# A minibinder for a Deinococcus DUF3197 domain-containing protein

The target is a DUF3197 domain-containing protein from Deinococcus.

Target sequence: MKIDEPLGVPGAPFDTLQAVQEVFTSAKVAGGQLIMITDQHGRRDQAQYAALIRVPGHAAELTAPAFGPQFGESGVLALRDLALWADTHGLVIKETVLSPGDFTRLVGEPDEAEVMRLIAAANPSDVGIYTTLPKKQDD

Starting binder: HNYSYEVVRYAAKELRLIIRHWEMKGSFSDPVKEILKGVVEKVKGSSIYDKAEALLNAILNGASADEIRAKADELKAVIEAWLAQ

All structures and outcomes here come from computed predictions of the interface, and no affinity has been measured.

## Helix 1 beside the target's E5

Trial 1 is R20W. Binder R20, in helix 1, lies against target E5, hydrogen bonds to its backbone and forms a salt bridge with target E61. Compared with the current lead, here the starting design, the predicted outcome is a large loss. The variant has no reliable docked position. A broad, rigid indole is probably a poor substitute for a flexible cation that can reach the backbone in this acidic spot.

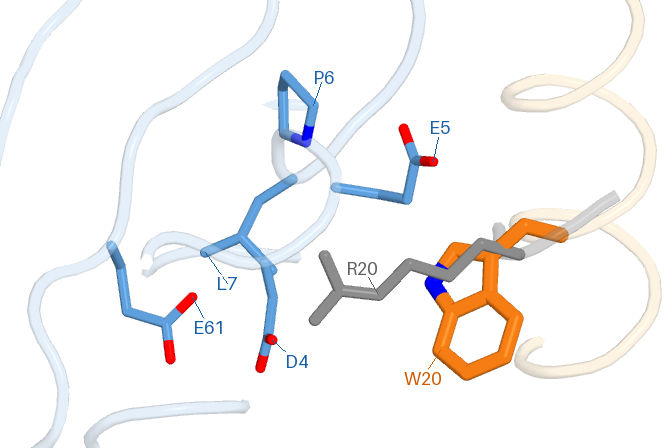
R20W near target D4, E5, P6, L7 and E61, with the old side chain gray, the new one orange and target residues blue, as in all close-ups. In every panel, a dashed line is a polar contact in that particular model; the text follows the consensus of the predictions, so the two can differ.

Trial 2 is R16F. One helical turn earlier, binder R16 rests on target E5 and pairs with its charge. Once R16F is made, the binder is predicted to grip more loosely than the current lead. F16 makes no lasting contact with the target, and the likely cost is the salt bridge, which a neutral ring cannot form.

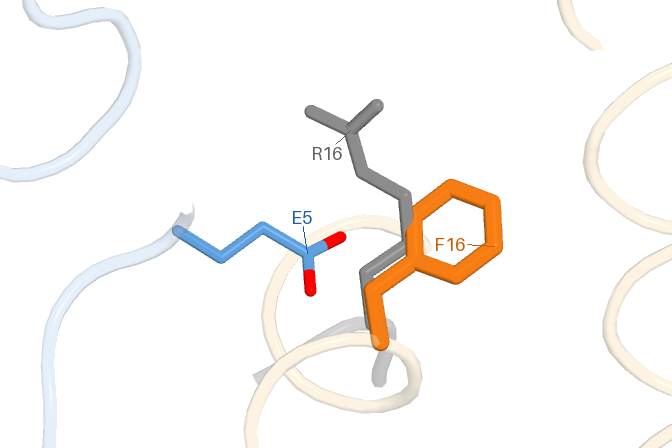
R16F with target E5.

## Helix 2 and the C-terminal end of helix 1

Trial 3 is V32I. Binder V32, in helix 2, sits against target V9 and D15. The computed effect on binding is neutral, so the lead keeps valine. I32 touches the same residues and also reaches target A12. Isoleucine shares valine's branch at the beta carbon, which may let it sit the same way, with the extra methyl adding little.

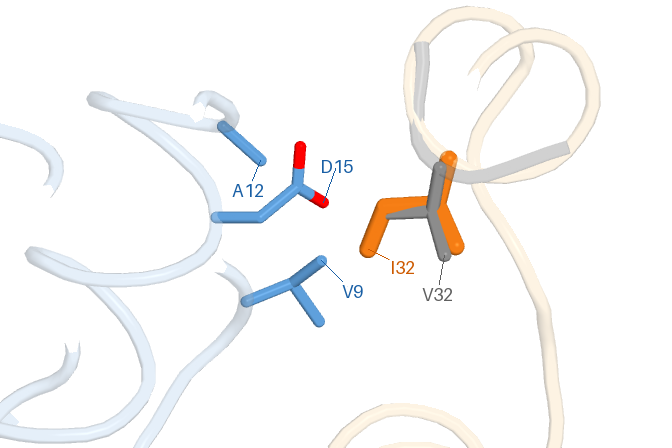
V32I with target V9, A12 and D15.

Trial 4, V32K, replaces the same valine next to target V9 and D15. If we introduce it, the prediction is much looser binding. No dependable complex emerges. Lysine could in principle pair with D15, but a long charged chain probably cannot replace a compact nonpolar contact with V9.

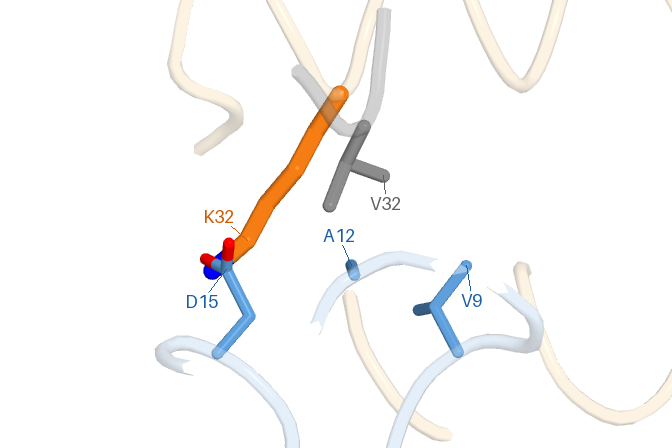
V32K laid onto the earlier design's pose, with target V9, A12 and D15.

Trial 5 is M24Q. Binder M24, late in helix 1, leans on L7 in the target's N-terminal loop. Against the current lead, the predicted outcome is a loss. Q24 has no consistent partner on the target. Glutamine is about as long as methionine, so its polar amide is the likely problem beside a leucine.

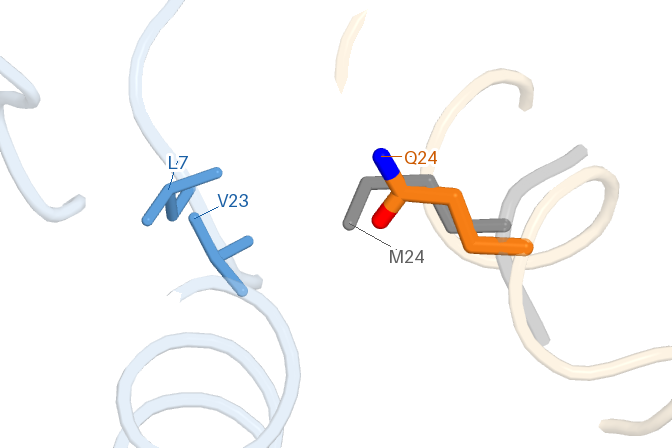
M24Q with target L7 and V23.

Trial 6 is K25H. Binder K25 faces a target helix, hydrogen bonding to Q18 and lying along E22 in a salt bridge. With this substitution, the modelled grip is weaker than the current lead's. H25 makes only a hydrogen bond to target E22. The lost contacts need not be the cause, since the stiff imidazole may itself sit awkwardly here.

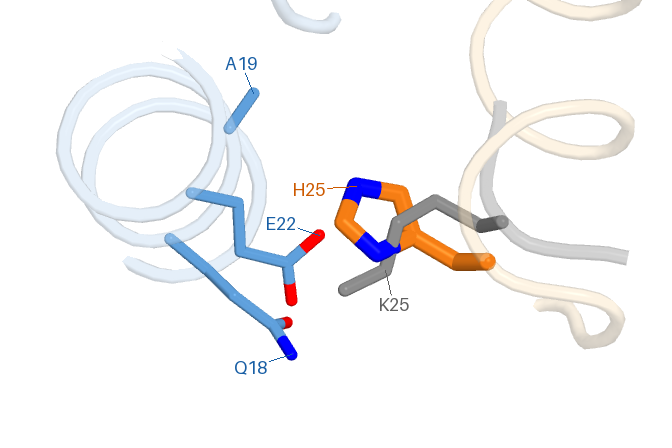
K25H with target Q18, A19 and E22.

Trial 7 is I35Y. Binder I35, in helix 2, nestles against the target's loop at V9, G11 and A12. The predicted effect is strongly detrimental. The variant cannot be placed on the target with confidence. Glycine and alanine let the binder come close to the backbone, which likely leaves too little room for an aromatic ring.

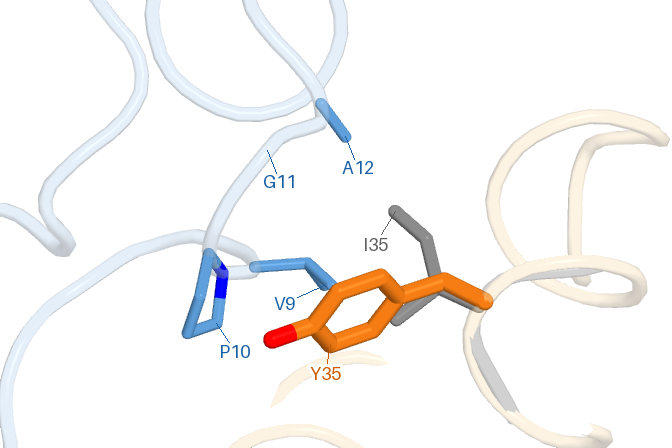
I35Y laid onto the earlier design's pose, with target V9, P10, G11 and A12.

Trial 8, V32E, returns to the binder valine that touches target V9 and D15. If we introduce it, we can expect far looser binding. Again the model finds no convincing arrangement. A carboxylate may be repelled by D15, but lysine fares as badly, so the shared problem is more likely a longer, charged chain in a snug nonpolar site.

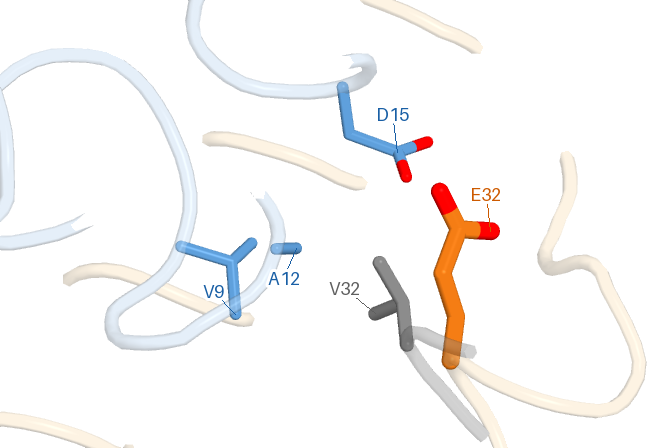
V32E laid onto the earlier design's pose, with target V9, A12 and D15.

## Along the target's N-terminal loop

Trial 9 is R20K. The binder's arginine contacts target E5, hydrogen bonds to its backbone and pairs with target E61. The predicted outcome, with the current lead as the comparison, is a large gain, and R20K is carried forward. K20 keeps only the backbone hydrogen bond, so the E61 salt bridge appears dispensable. The contacts do not explain the gain, though a slimmer cation may let the helix settle more comfortably against the loop. That would also fit the result with tryptophan.

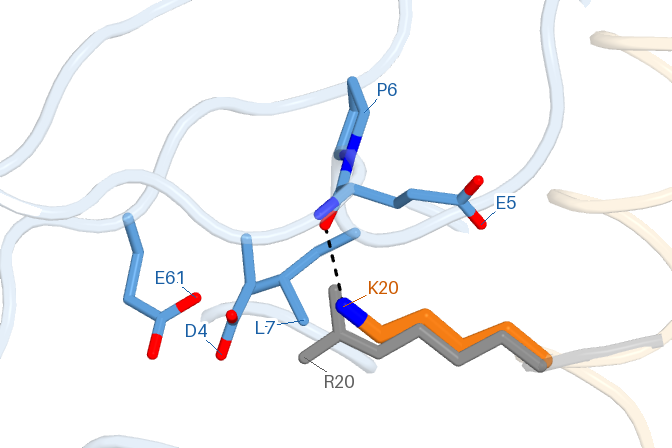
R20K with target D4, E5, P6, L7 and E61.

Trial 10 is V32L, again replacing the binder valine beside target V9 and D15. Once it is made, the binder is predicted to hold on far more loosely than the current lead, which now carries K20. L32 still touches both residues, so the contacts give no reason. Leucine has the same atoms as the tolerated isoleucine but branches one carbon farther out, which suggests that this site needs the beta-branched shape as well as nonpolar character.

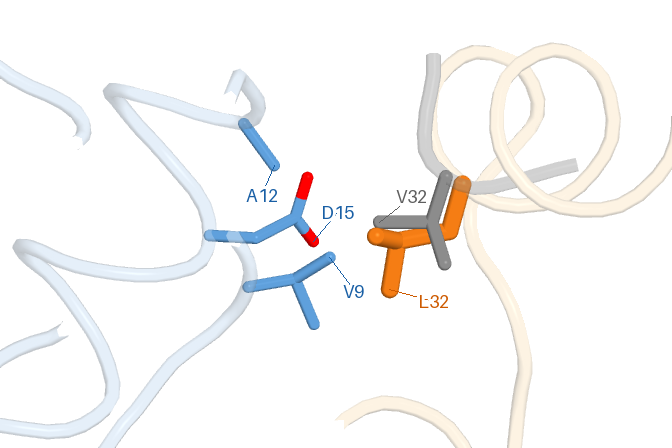
V32L with target V9, A12 and D15.

Trial 11 is I35F, at the binder isoleucine that meets target V9, G11 and A12. Its computed effect is very unfavorable. F35 stays on V9 but trades G11 and A12 for P10. Elsewhere, binder L17 loses target P10 and binder I18 loses target V9, while binder Y10, K20 and P31 pick up target G108, E5 and A12, respectively. The ring seems to shift the binder on the loop. Since tyrosine also does poorly, aromatic bulk is a likelier culprit than the hydroxyl.

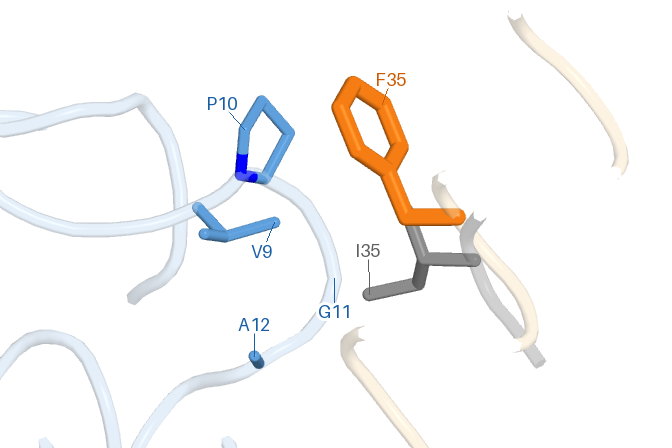
I35F with target V9, P10, G11 and A12.

Trial 12 is R16Y, replacing the binder arginine that forms a salt bridge with target E5. If we introduce it, the model points to much looser binding. It yields no trustworthy complex. As with phenylalanine, the charge pairing is gone, and a hydroxyl apparently cannot stand in for it. Why the loss is larger here is unclear, and the two rings are tested in different leads.

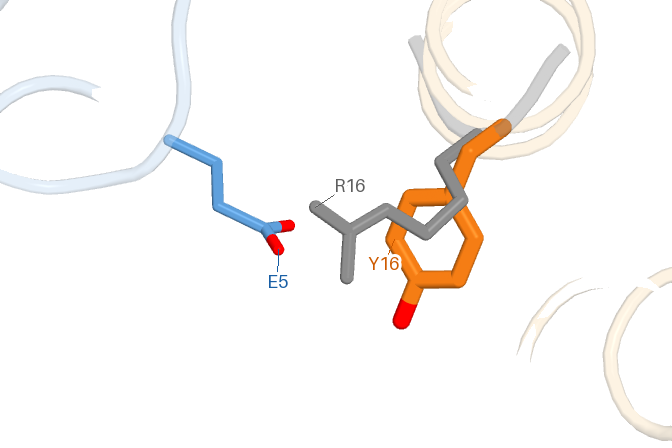
R16Y with target E5.

Trial 13 is L17M. Binder L17, in the middle of helix 1, lies across target E5, P6 and P10. Relative to the current lead, the predicted outcome is a gain, and the lead now carries L17M + R20K. M17 keeps both prolines, lets go of E5 and reaches target A64. Binder Y10 also gains contact with target V107 and G108, and binder K20 comes to rest on target E5. The longer, unbranched methionine probably follows this nonpolar surface better and lets its neighbors draw closer.

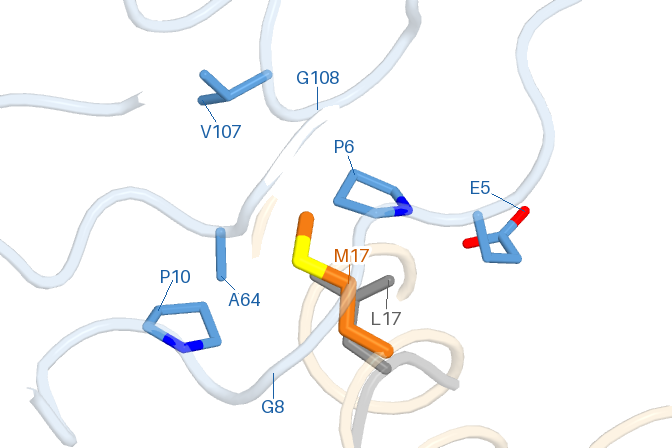
L17M with target E5, P6, G8, P10, A64, V107 and G108.

Trial 14 is R16G, which removes the binder side chain that lies on target E5 and pairs with it. With this substitution, the binder is expected to grip less tightly than the current lead. G16 only grazes E5. Glycine may also destabilize the helix, but because rings and glycine alike lose ground, the missing salt bridge is the simplest common explanation.

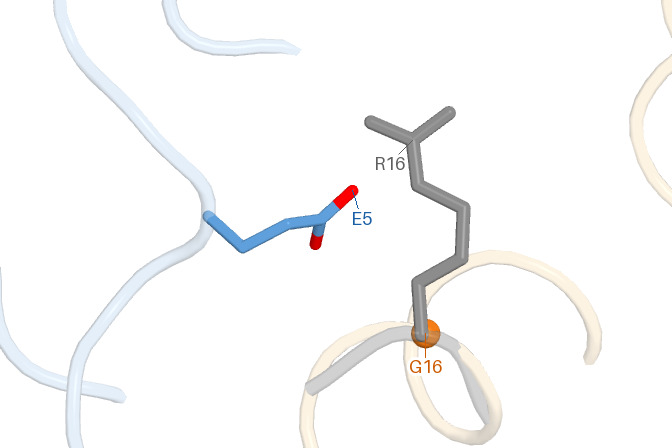
R16G with target E5.

## The edges of the interface

Trial 15 is K13L. In the current lead, binder K13 of helix 1 rests against target G108 and E109. The predicted effect is neutral, and lysine stays. L13 touches the same residues, although binder Y10 loses target G108 and binder K25 loses its hydrogen bond to target Q18. The salt bridge that K13 makes with E109 in the starting design is already absent from this lead, so its hydrocarbon stem may be the part that counts, and leucine can supply that.

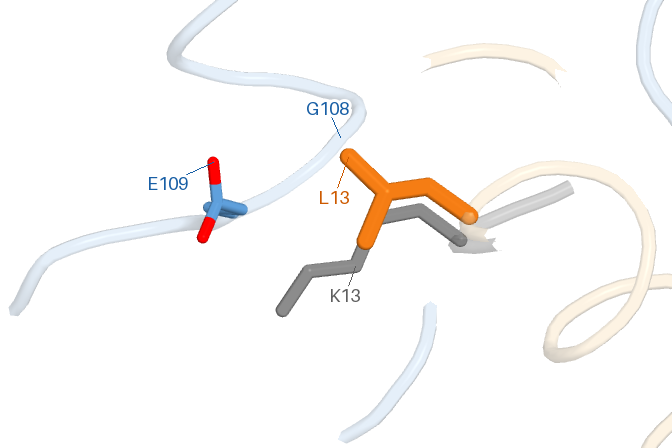
K13L with target G108 and E109.

Trial 16 is E6F. Binder E6, near the start of helix 1, has no regular contact with the target. If we introduce E6F, the prediction is looser binding. F6 does not engage the target either, while binder E14 gains target P10 and binder Y10 loses target V107. The effect is presumably indirect, perhaps a small shift of the helix, and these contacts do not settle it.

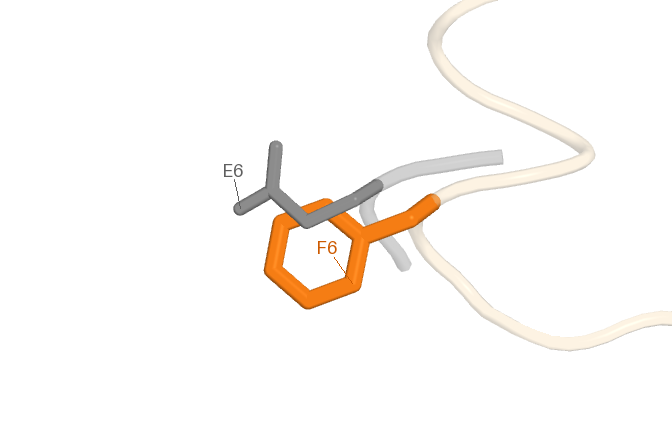
E6F, with no target residue close enough to be drawn.

Trial 17 is S29T. Binder S29, in the loop between helices 1 and 2, hydrogen bonds to target D15. Set against the current lead, the predicted outcome is a wash, and serine stays. T29 keeps the bond and also presses against D15. The hydroxyl common to both residues is likely what matters.

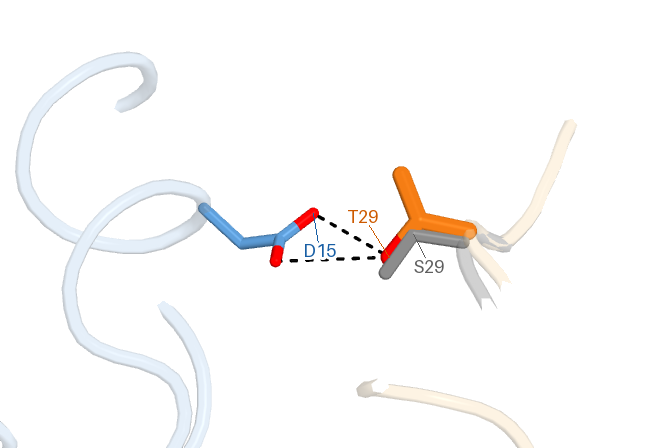
S29T with target D15.

Trial 18 is S in place of binder K25, or K25S, at the residue that hydrogen bonds to target Q18 and forms a salt bridge with target E22. Once it is made, the modelled grip is about as tight as the current lead's, which keeps lysine. S25 has no persistent target contact. Binder H21 gains target G8, and binder M17 loses target A64. The lysine's polar contacts thus seem worth little, perhaps because water competes for them. The earlier loss with histidine may reflect the ring itself, although that trial uses a different lead.

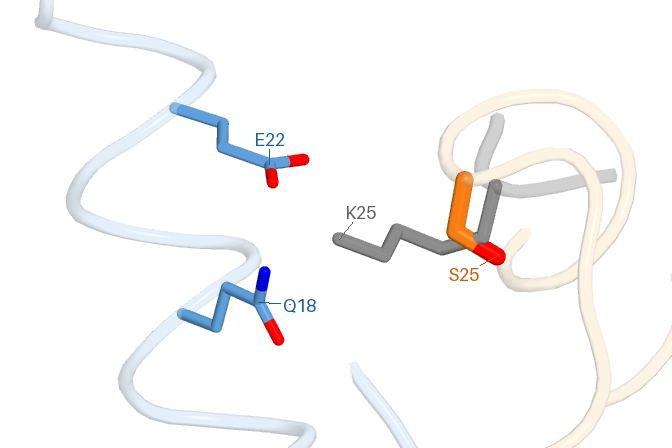
K25S with target Q18 and E22.

Trial 19 is H21W. Binder H21, in helix 1, sits against target V9 and D15. The computed effect is neutral, so histidine stays. W21 keeps those contacts, hydrogen bonds to D15 and spreads onto target Q18, A19 and E22. Meanwhile binder M24 moves from target L7 to A19, binder K13 loses target G108, and binder M17 loses target A64. There appears to be room for the indole, but what it adds may be offset by the contacts given up elsewhere.

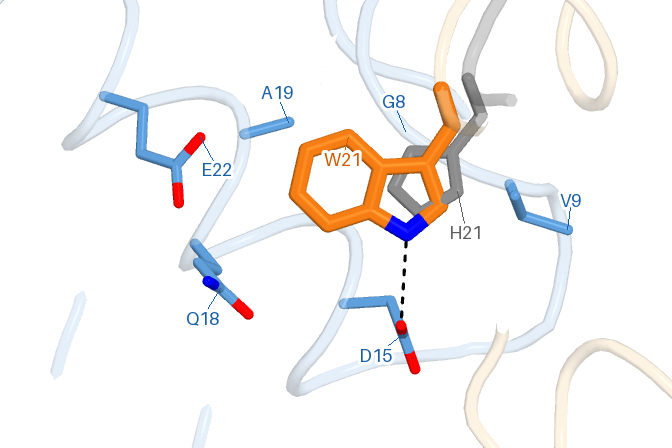
H21W with target G8, V9, D15, Q18, A19 and E22.

## The resulting design

The best design overall is the starting binder with L17M + R20K. It is predicted to bind far better than the start, with a confidently modelled interface.

Final binder: HNYSYEVVRYAAKELRMIIKHWEMKGSFSDPVKEILKGVVEKVKGSSIYDKAEALLNAILNGASADEIRAKADELKAVIEAWLAQ

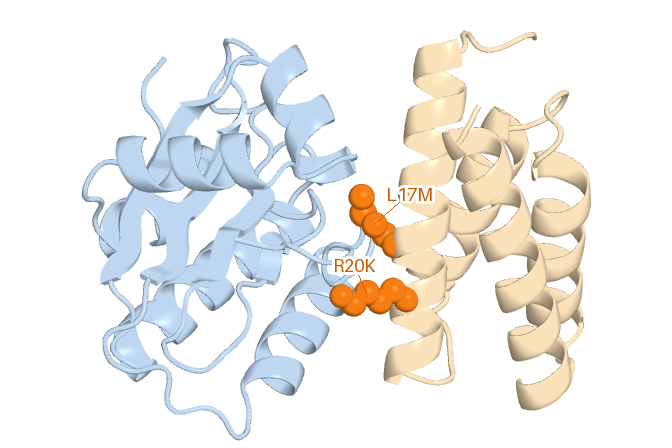
The whole final complex, with the target pale blue, the binder pale orange and the side chains that differ from the start as orange spheres.

## What this target wants from a binder

The predictions favor a close fit around the target's loop from E5 to A12. Opposite target E5, they favor arginine at binder position 16 for its salt bridge and lysine at 20 for a backbone hydrogen bond, with aromatic rings avoided at both and glycine avoided at 16. Methionine is preferred to leucine at binder position 17, over target P6, P10 and A64, and to glutamine at 24, beside target L7.

Around target V9, the favored side chains on helix 2 are nonpolar and beta-branched: valine or isoleucine at 32, and isoleucine at 35. Leucine or a charged residue at 32, or an aromatic ring at 35, brings a large predicted loss. Binder I18 on target V9, Y10 on target T104, V107 and G108, and R9 paired with target E109 also belong to the modelled interface, but their preferences are untested.

The edges allow more choice. The predictions accept lysine or leucine at binder position 13, histidine or tryptophan at 21, lysine or serine at 25, and serine or threonine at 29 for the hydrogen bond to target D15. They disfavor histidine at 25 and phenylalanine at 6. Overall, they favor side chains whose shape suits the loop over those that simply touch more of the target.